# A helical minibinder against an IS110-like transposase domain

The binder covers a surface of an IS110-like transposase N-terminal domain made of a largely hydrophobic sheet, a neighbouring helical stretch and polar loops at the rim. It is a three-helix protein of 77 residues. All structures and outcomes here come from prediction, and real binding may differ.

Target sequence: MSVSNQRCAGIDVSKSTLDIAISNIAQSFTVPNEDGGFIQILKELKRNETQLILMEASGGLESGVAGYLQSEGFNVVVINPRQARDFARAMGYLDKTDQI

Starting binder: MSFFFLFQKIEQKVETLPEEKKKKAEKLIQKYQQKMVKLMIEANKKKGNKKEYKKIIKDLKKLAKELRKKIKKILKQ

The predicted pose of the binder on its target:
């Protein structure tokens, strides 16, 4: 129920890997898209007091990590690809920070 | 290009700031990130309501512009 929690994370799902970014942590990390990788994600999320996870639906490739994190009590929100593209496009002004 | 990693880029720039400015910028990013994440969740729930969905996307863009301007100001100090 902690949807407004201060830390959240995004997971970029691929067939073989998962890339994780946690709010206010500059360095992202990468793990295998398999049980061993899920355990590593759990460790880092707990260490950083993260409770809300966003990820893009990826043809089912996301279901393992999503189910794992949900079973561990995290709030997991799966965003459909169309909405993910709309969000990225709307947030493109953040990407332009290099022009500052 | 993953939408969530856009925050990572701005966070990486902030990491090099002196501690006082860094904490100020991080607090600001966290505030806007929370607002933007709430909008993304709301948009996910409203996929059948085009008018409300469009408004949420517009609000996301506005928040992104605001955050960029505020961070730019801190980076220039």
């Amino acid at each position: 129920m902690s949807v407004s929690n201060q830390r959240c994370a995004g997971i970029d799902v691929s067939k073989s890997t998962l890339d994780i970014a946690i709010s206010n942590i500059a360095q992202s990390f990468t793990v295998p898209n398999e049980d061993g990788g899920f355990i590593q994600i759990l460790k880092e999320l707990k260490r950083n007091e993260t409770q809300l996870i966003l990820m893009e639906a990826s043809g089912g490739l996301e279901s393992g990590v999503a189910g794992y994190l949900q079973s561990e009590g995290f709030n997991v929100v799966v965003i459909n690809p169309r909405q993910a593209r709309d969000f990225a496009r709307a947030m493109g002004y953040l990407d332009k920070t290099d022009q500052i | 290009m993953s939408f969530f990693f856009l925050f990572q880029k701005i966070e990486q720039k902030v990491e090099t700031l002196p501690e006082e400015k860094k904490k100020k910028a991080e607090k600001l990013i966290q505030k806007y990130q929370q607002k933007m994440v709430k909008l993304m969740i709301e948009a996910n729930k409203k996929k059948g309501n085009k008018k409300e969905y469009k408004k949420i996307i517009k609000d996301l863009k506005k928040l992104a512009k605001e955050l960029r301007k505020k961070i730019k100001k801190i980076l220039k100090q």

The binder's first helix lies between the target's sheet and helical stretch, its second crosses the sheet towards target F87, and its third runs from target Q83 to I100. Each variant is compared with the template, the best design so far. Substitutions always refer to the binder.

## E to H at position 11, I to L at 41, K to H at 65, R to L at 68

The result is a large predicted loss. In the template, E11 and R68 hydrogen-bond to the backbone of target N24 and Y93, respectively, and leucine cannot supply such a bond. The variant has no reliable placement, so its contacts cannot identify a cause.

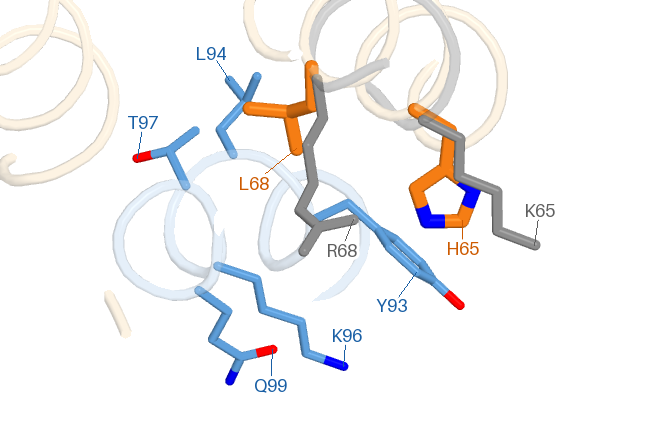
R to L at 68 and K to H at 65 near target Y93, overlaid on the template's pose, with old side chains gray, new ones orange and target residues blue. Only one of the repeated predictions is pictured each time, with dashes for its possible hydrogen bonds; the text follows the consensus of the predictions, so the two can differ.

## F to D at position 7, E to Q at 11, E to V at 15, I to V at 57

This variant gives a predicted loss, and the binder shifts. F7 packs against target M91 and L94, whereas aspartate, a poor match for those greasy side chains, only grazes Y93. Positions 11 and 15 disengage, and the smaller V57 keeps target F87 but loses D86.

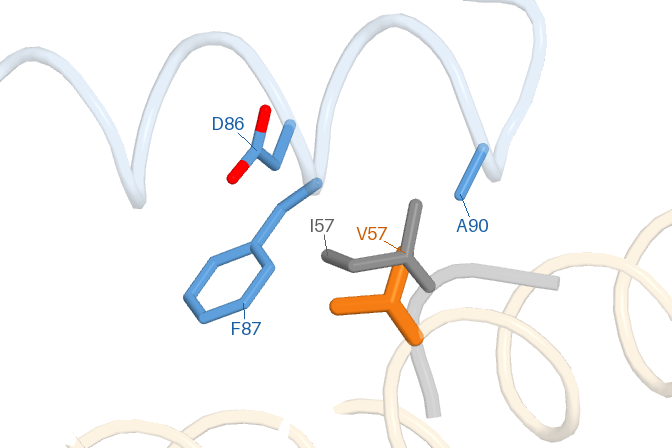
I to V at 57, beside target D86, F87 and A90.

## Q to W at position 12, Y to L at 53, K to Q at 61, K to L at 65

A large predicted loss follows, with no dependable pose. The substitutions remove Y53's hydrogen bond to target D86 and replace both Q12, which bonds to target A26, and the lysines lying against target Y93. Any of these could matter.

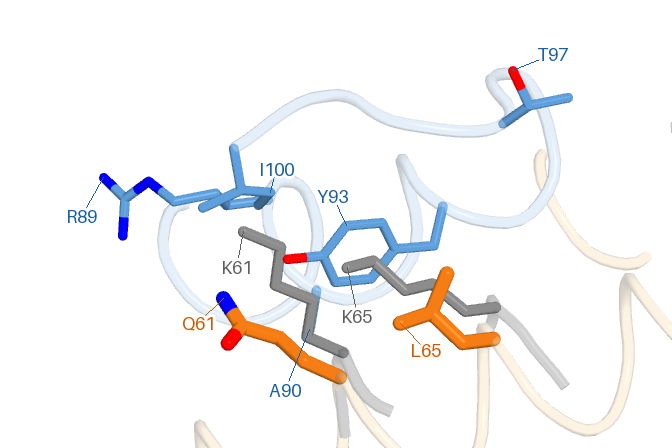
K to Q at 61 and K to L at 65, near target A90 and Y93.

## F to I at position 5, Y to N at 53

Together these bring a predicted loss. The F5 ring spreads over target D12, D19, I20, A21 and S28, while isoleucine just brushes D12. Asparagine at 53 likewise gives up tyrosine's packing and its bond to target D86. Both replacements seem too short.

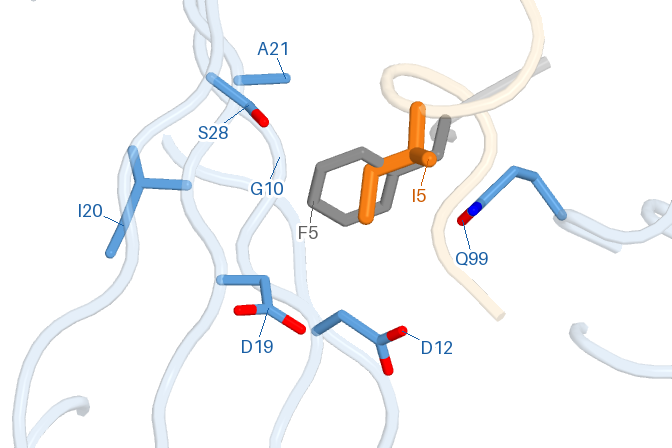
F to I at 5, over target D12, D19, I20, A21 and S28.

## F to Y at position 4, L to I at 6, A to H at 43, N to Q at 44

The predicted loss is large. Yet Y4 keeps phenylalanine's packing and adds a bond to the backbone of target C8, I6 trades target D95 for L94, and H43 and Q44 bond to target Q83 and V78. The contacts do not explain the outcome.

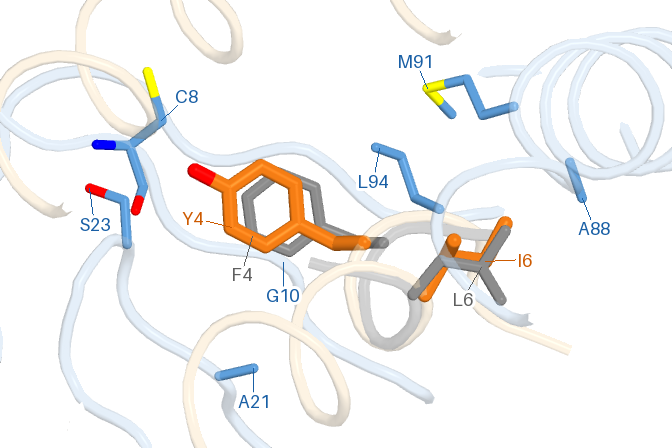
F to Y at 4 and L to I at 6, near target C8, A21 and M91.

## M to F at position 1, K to R at 61

The prediction is essentially unchanged, so the template stays. Unlike the loose methionine, F1 settles against target L54, M55, I79, A84 and F87. However, binder F3 loses L54 and A84, suggesting that one ring merely displaces another. R61 keeps lysine's contacts with target A90 and Y93.

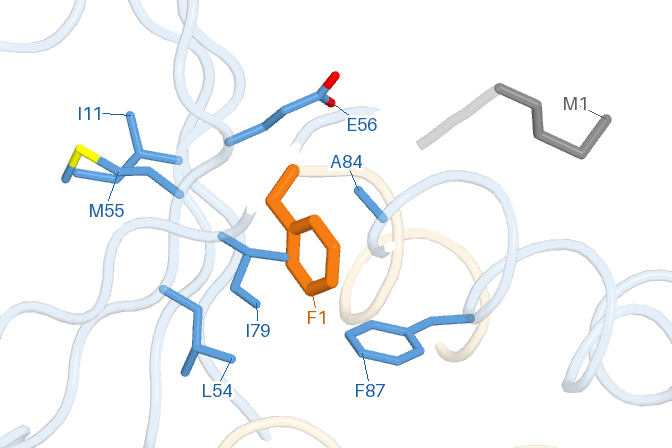
M to F at 1 near target L54, I79 and F87, with the old binder overlaid on the new pose.

## I to V at position 10, E to K at 11, Q to K at 12, L to D at 60

Here we get a predicted loss. V10 holds target L94 but no longer reaches T97, and neither lysine keeps the original bonds to the backbone of target N24 and A26. D60 puts a charge against target F87, probably a poorer partner than leucine.

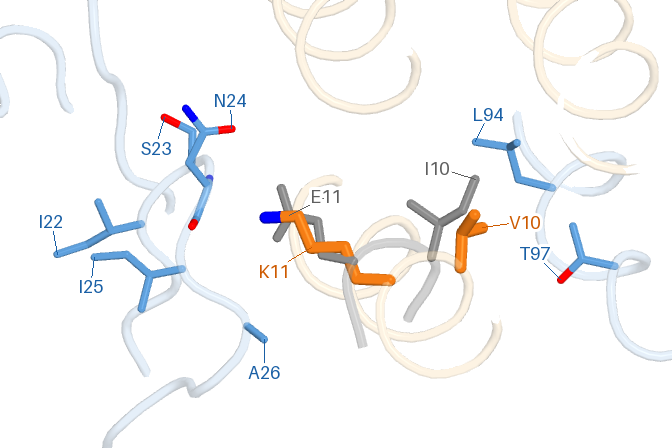
E to K at 11 and I to V at 10, near target N24, A26 and L94.

## E to R at position 11, K to R at 61

This pair yields a predicted gain and becomes the template. Where glutamate bonds to the backbone of target N24, R11 bonds to that of S23 and packs against S23 and A26. Binder Q8 also switches from target S28 to the I25 backbone. Arginine's long reach and hydrogen-bond donors suit exposed loop carbonyls. Since R61 keeps the same contacts and appeared in the neutral variant, R11 is the likelier contributor, though it is not tested alone.

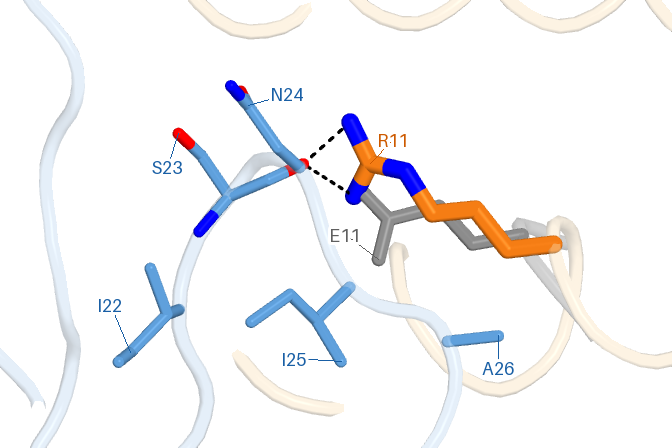
E to R at 11, beside the target loop from I22 to A26.

## F to T at position 5, Q to W at 12, K to L at 65, R to M at 68

These produce a large predicted loss. T5 abandons the sheet that phenylalanine covers, and W12 loses glutamine's hold on target A26. L65 and M68 both stay against target Y93, so the first helix looks the likelier source of trouble.

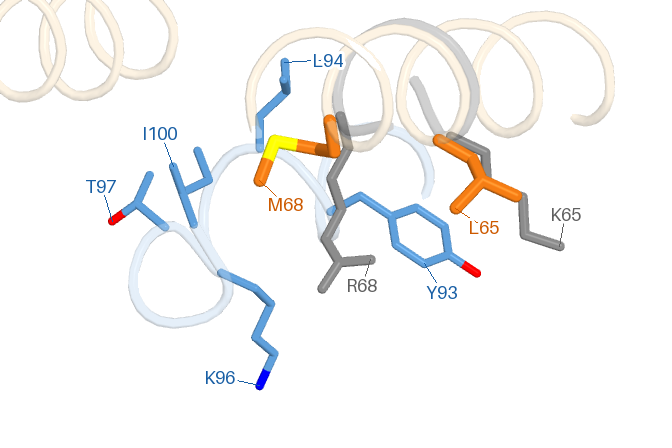
R to M at 68 and K to L at 65, near target Y93, L94 and I100.

## F to L at position 5, F to L at 7, E to L at 26, K to N at 65

The variant shows a large predicted loss. Both leucines in the first helix only skim surfaces that the rings cover, and binder F3 loses target A84, F87 and A88. Hydrophobicity without a ring's breadth appears insufficient here. Position 26 has little contact to lose, and N65 still meets target Y93.

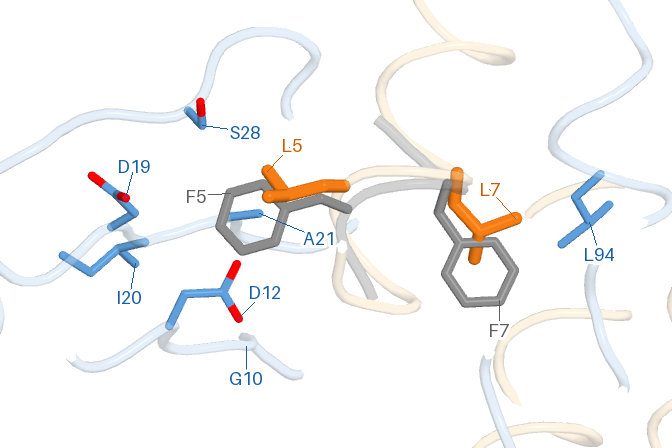
F to L at 5 and 7, near target D12, A21 and L94.

## A to G at position 43, K to I at 72

The outcome is a predicted loss. Glycine keeps the backbone bond to target Q83 but lacks alanine's methyl against F87, and may also loosen the helix. I72 touches target I100, as lysine does.

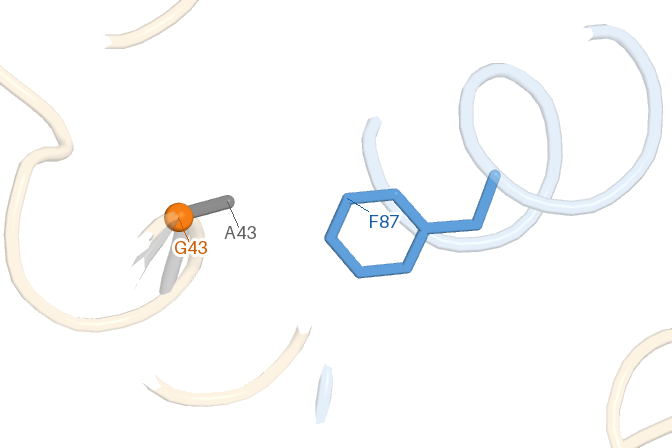
A to G at 43, beside target F87.

## L to K at position 6, Q to A at 8, M to I at 40, K to F at 72

This set comes out as a predicted loss. K6 forms a salt bridge with target D95 but gives up M91, as does I40. Alanine at 8 cannot make glutamine's bonds to the backbone of target I22 and I25, while F72 keeps I100. The new charge pair apparently does not compensate.

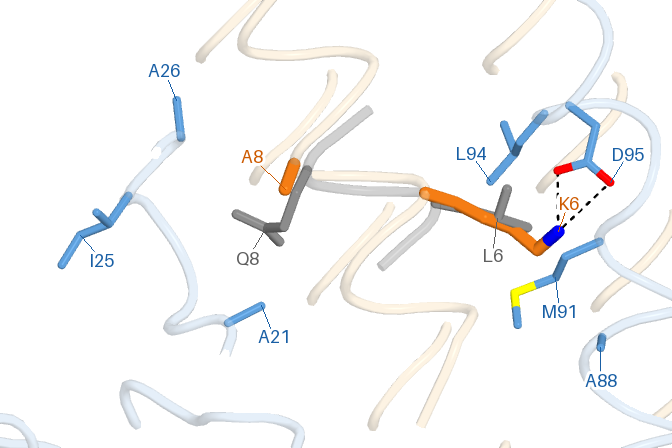
L to K at 6 and Q to A at 8, near target I25, M91 and D95.

## F to A at position 3, Q to W at 12, E to S at 26, L to F at 60

A predicted loss results. F3 fills a pocket lined by target I79, A84, F87, A88 and M91, where alanine reaches only F87. W12 and F60 preserve their predecessors' contacts and position 26 is peripheral, making the emptied pocket the most plausible cause.

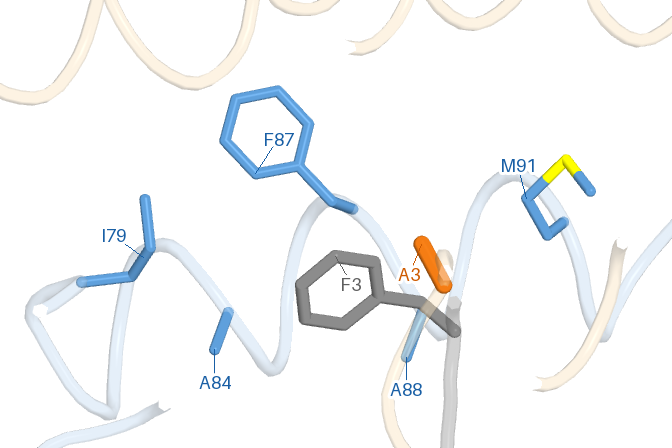
F to A at 3, among target I79, A84, F87, A88 and M91.

## K to R at position 9, A to G at 43

These two give a predicted loss. R9 preserves the salt bridge with target D95, while G43 again loses the contact with F87. Two losses sharing this glycine cast suspicion on it, although neither isolates it.

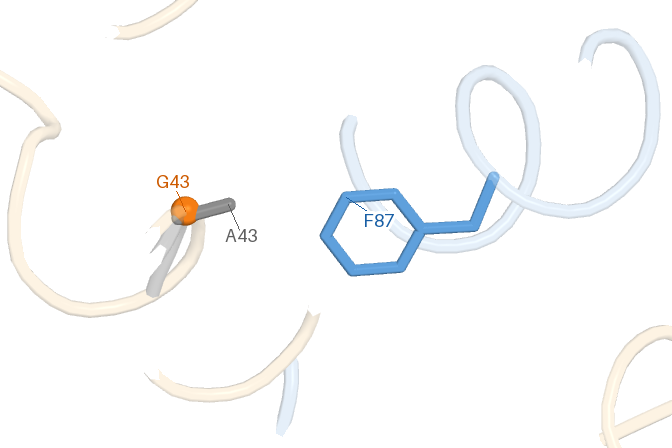
A to G at 43, next to target F87.

## K to L at position 13, E to T at 26, I to L at 41, R to M at 68

The combination is a predicted gain, and all four substitutions carry forward. L13 keeps target T97 while giving up a salt bridge with D98, L41 moves from target L52 to V77, and M68 exchanges target K96 for L94. T26 makes no lasting contact. Better nonpolar packing may be responsible, but the credit cannot be divided. L41 and M68 each appeared in a large loss, which shows how little a group's outcome says about each member.

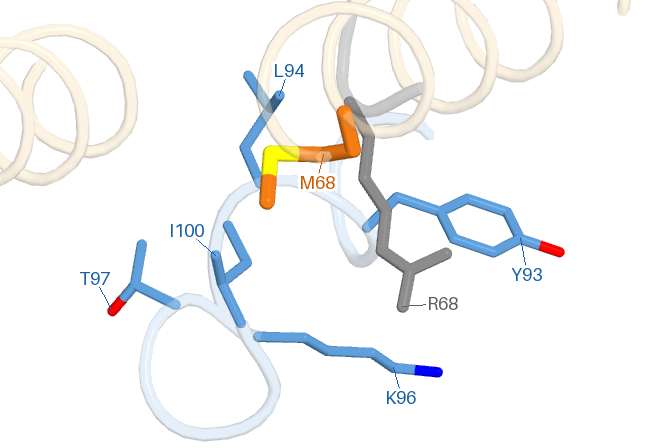
R to M at 68, near target Y93, L94 and I100.

## S to K at position 2, Q to E at 30, M to I at 40, M to D at 68

Predicted gain is the outcome, making this the template. Serine at 2 touches target D12, whereas lysine reaches A88 and pairs with D95, and binder M1 now lies against target D12, L54 and M55. D68 trades packing on target L94 and I100 for a hydrogen bond to T97. I40 keeps target F87 but loses M91, and E30 stays marginal. Firmer anchoring of the N-terminus is one plausible explanation.

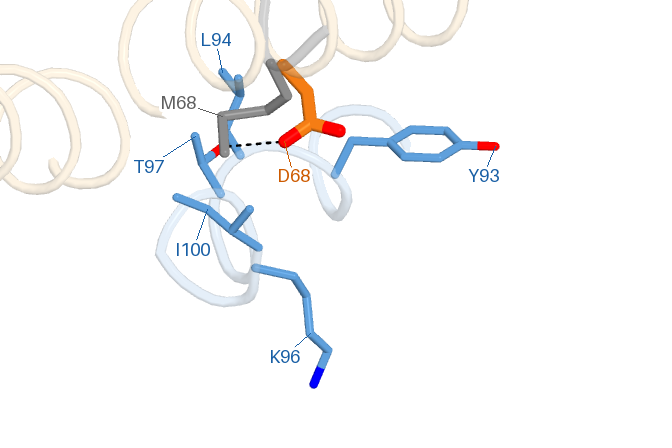
M to D at 68, beside target Y93 and T97.

## R to K at position 11, E to K at 30, Y to E at 53, R to T at 61

This variant suffers a large predicted loss and cannot be placed with confidence. It replaces R11, which bonds to target S23, and shortens the side chain facing target A90. Glutamate at 53 also puts an acid where tyrosine bonds to target D86, possibly causing repulsion.

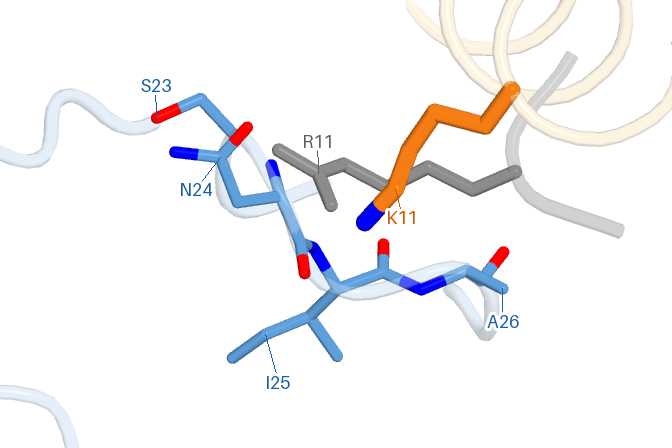
R to K at 11, beside target S23, N24 and A26.

## The resulting design

The best design is the template that introduces K2, E30, I40 and D68. It represents a large predicted gain over the start, with a confidently modelled interface.

Final binder: MKFFFLFQKIRQLVETLPEEKKKKATKLIEKYQQKMVKLILEANKKKGNKKEYKKIIKDLRKLAKELDKKIKKILKQ

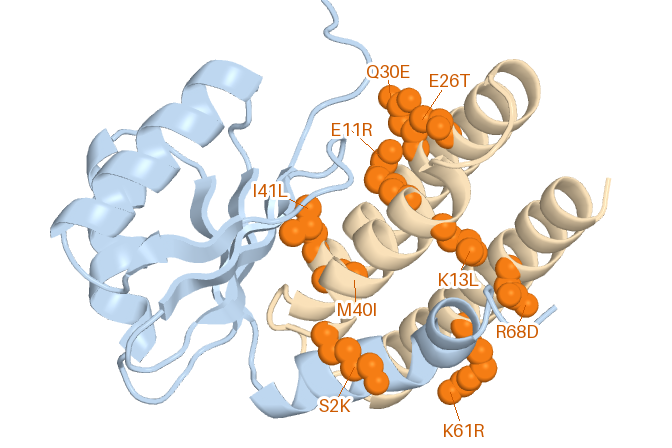
The final complex, with the target pale blue, the binder pale orange and side chains differing from the start as orange spheres.

## What this target wants

The predictions favor an aromatic core on the first helix: F3 in the pocket by target I79 and F87, F4 and F5 across the sheet, and F7 against target M91. Nonpolar side chains at binder positions 6, 10, 40, 43, 57 and 60 extend that cover over target F87, M91 and L94.

At the rim, they favor hydrogen-bond donors at Q8, R11 and Q12 for the backbone of the target loop from S23 to A26, lysines at 2 and 9 for target D95, and Y53 for target D86. Position 68 accommodates quite different chemistries.

They argue against shrinking the rings, placing acids on the hydrophobic face, putting glycine at 43, or replacing Q12, Y53 or K65. Because substitutions always come in groups, these preferences remain inferences.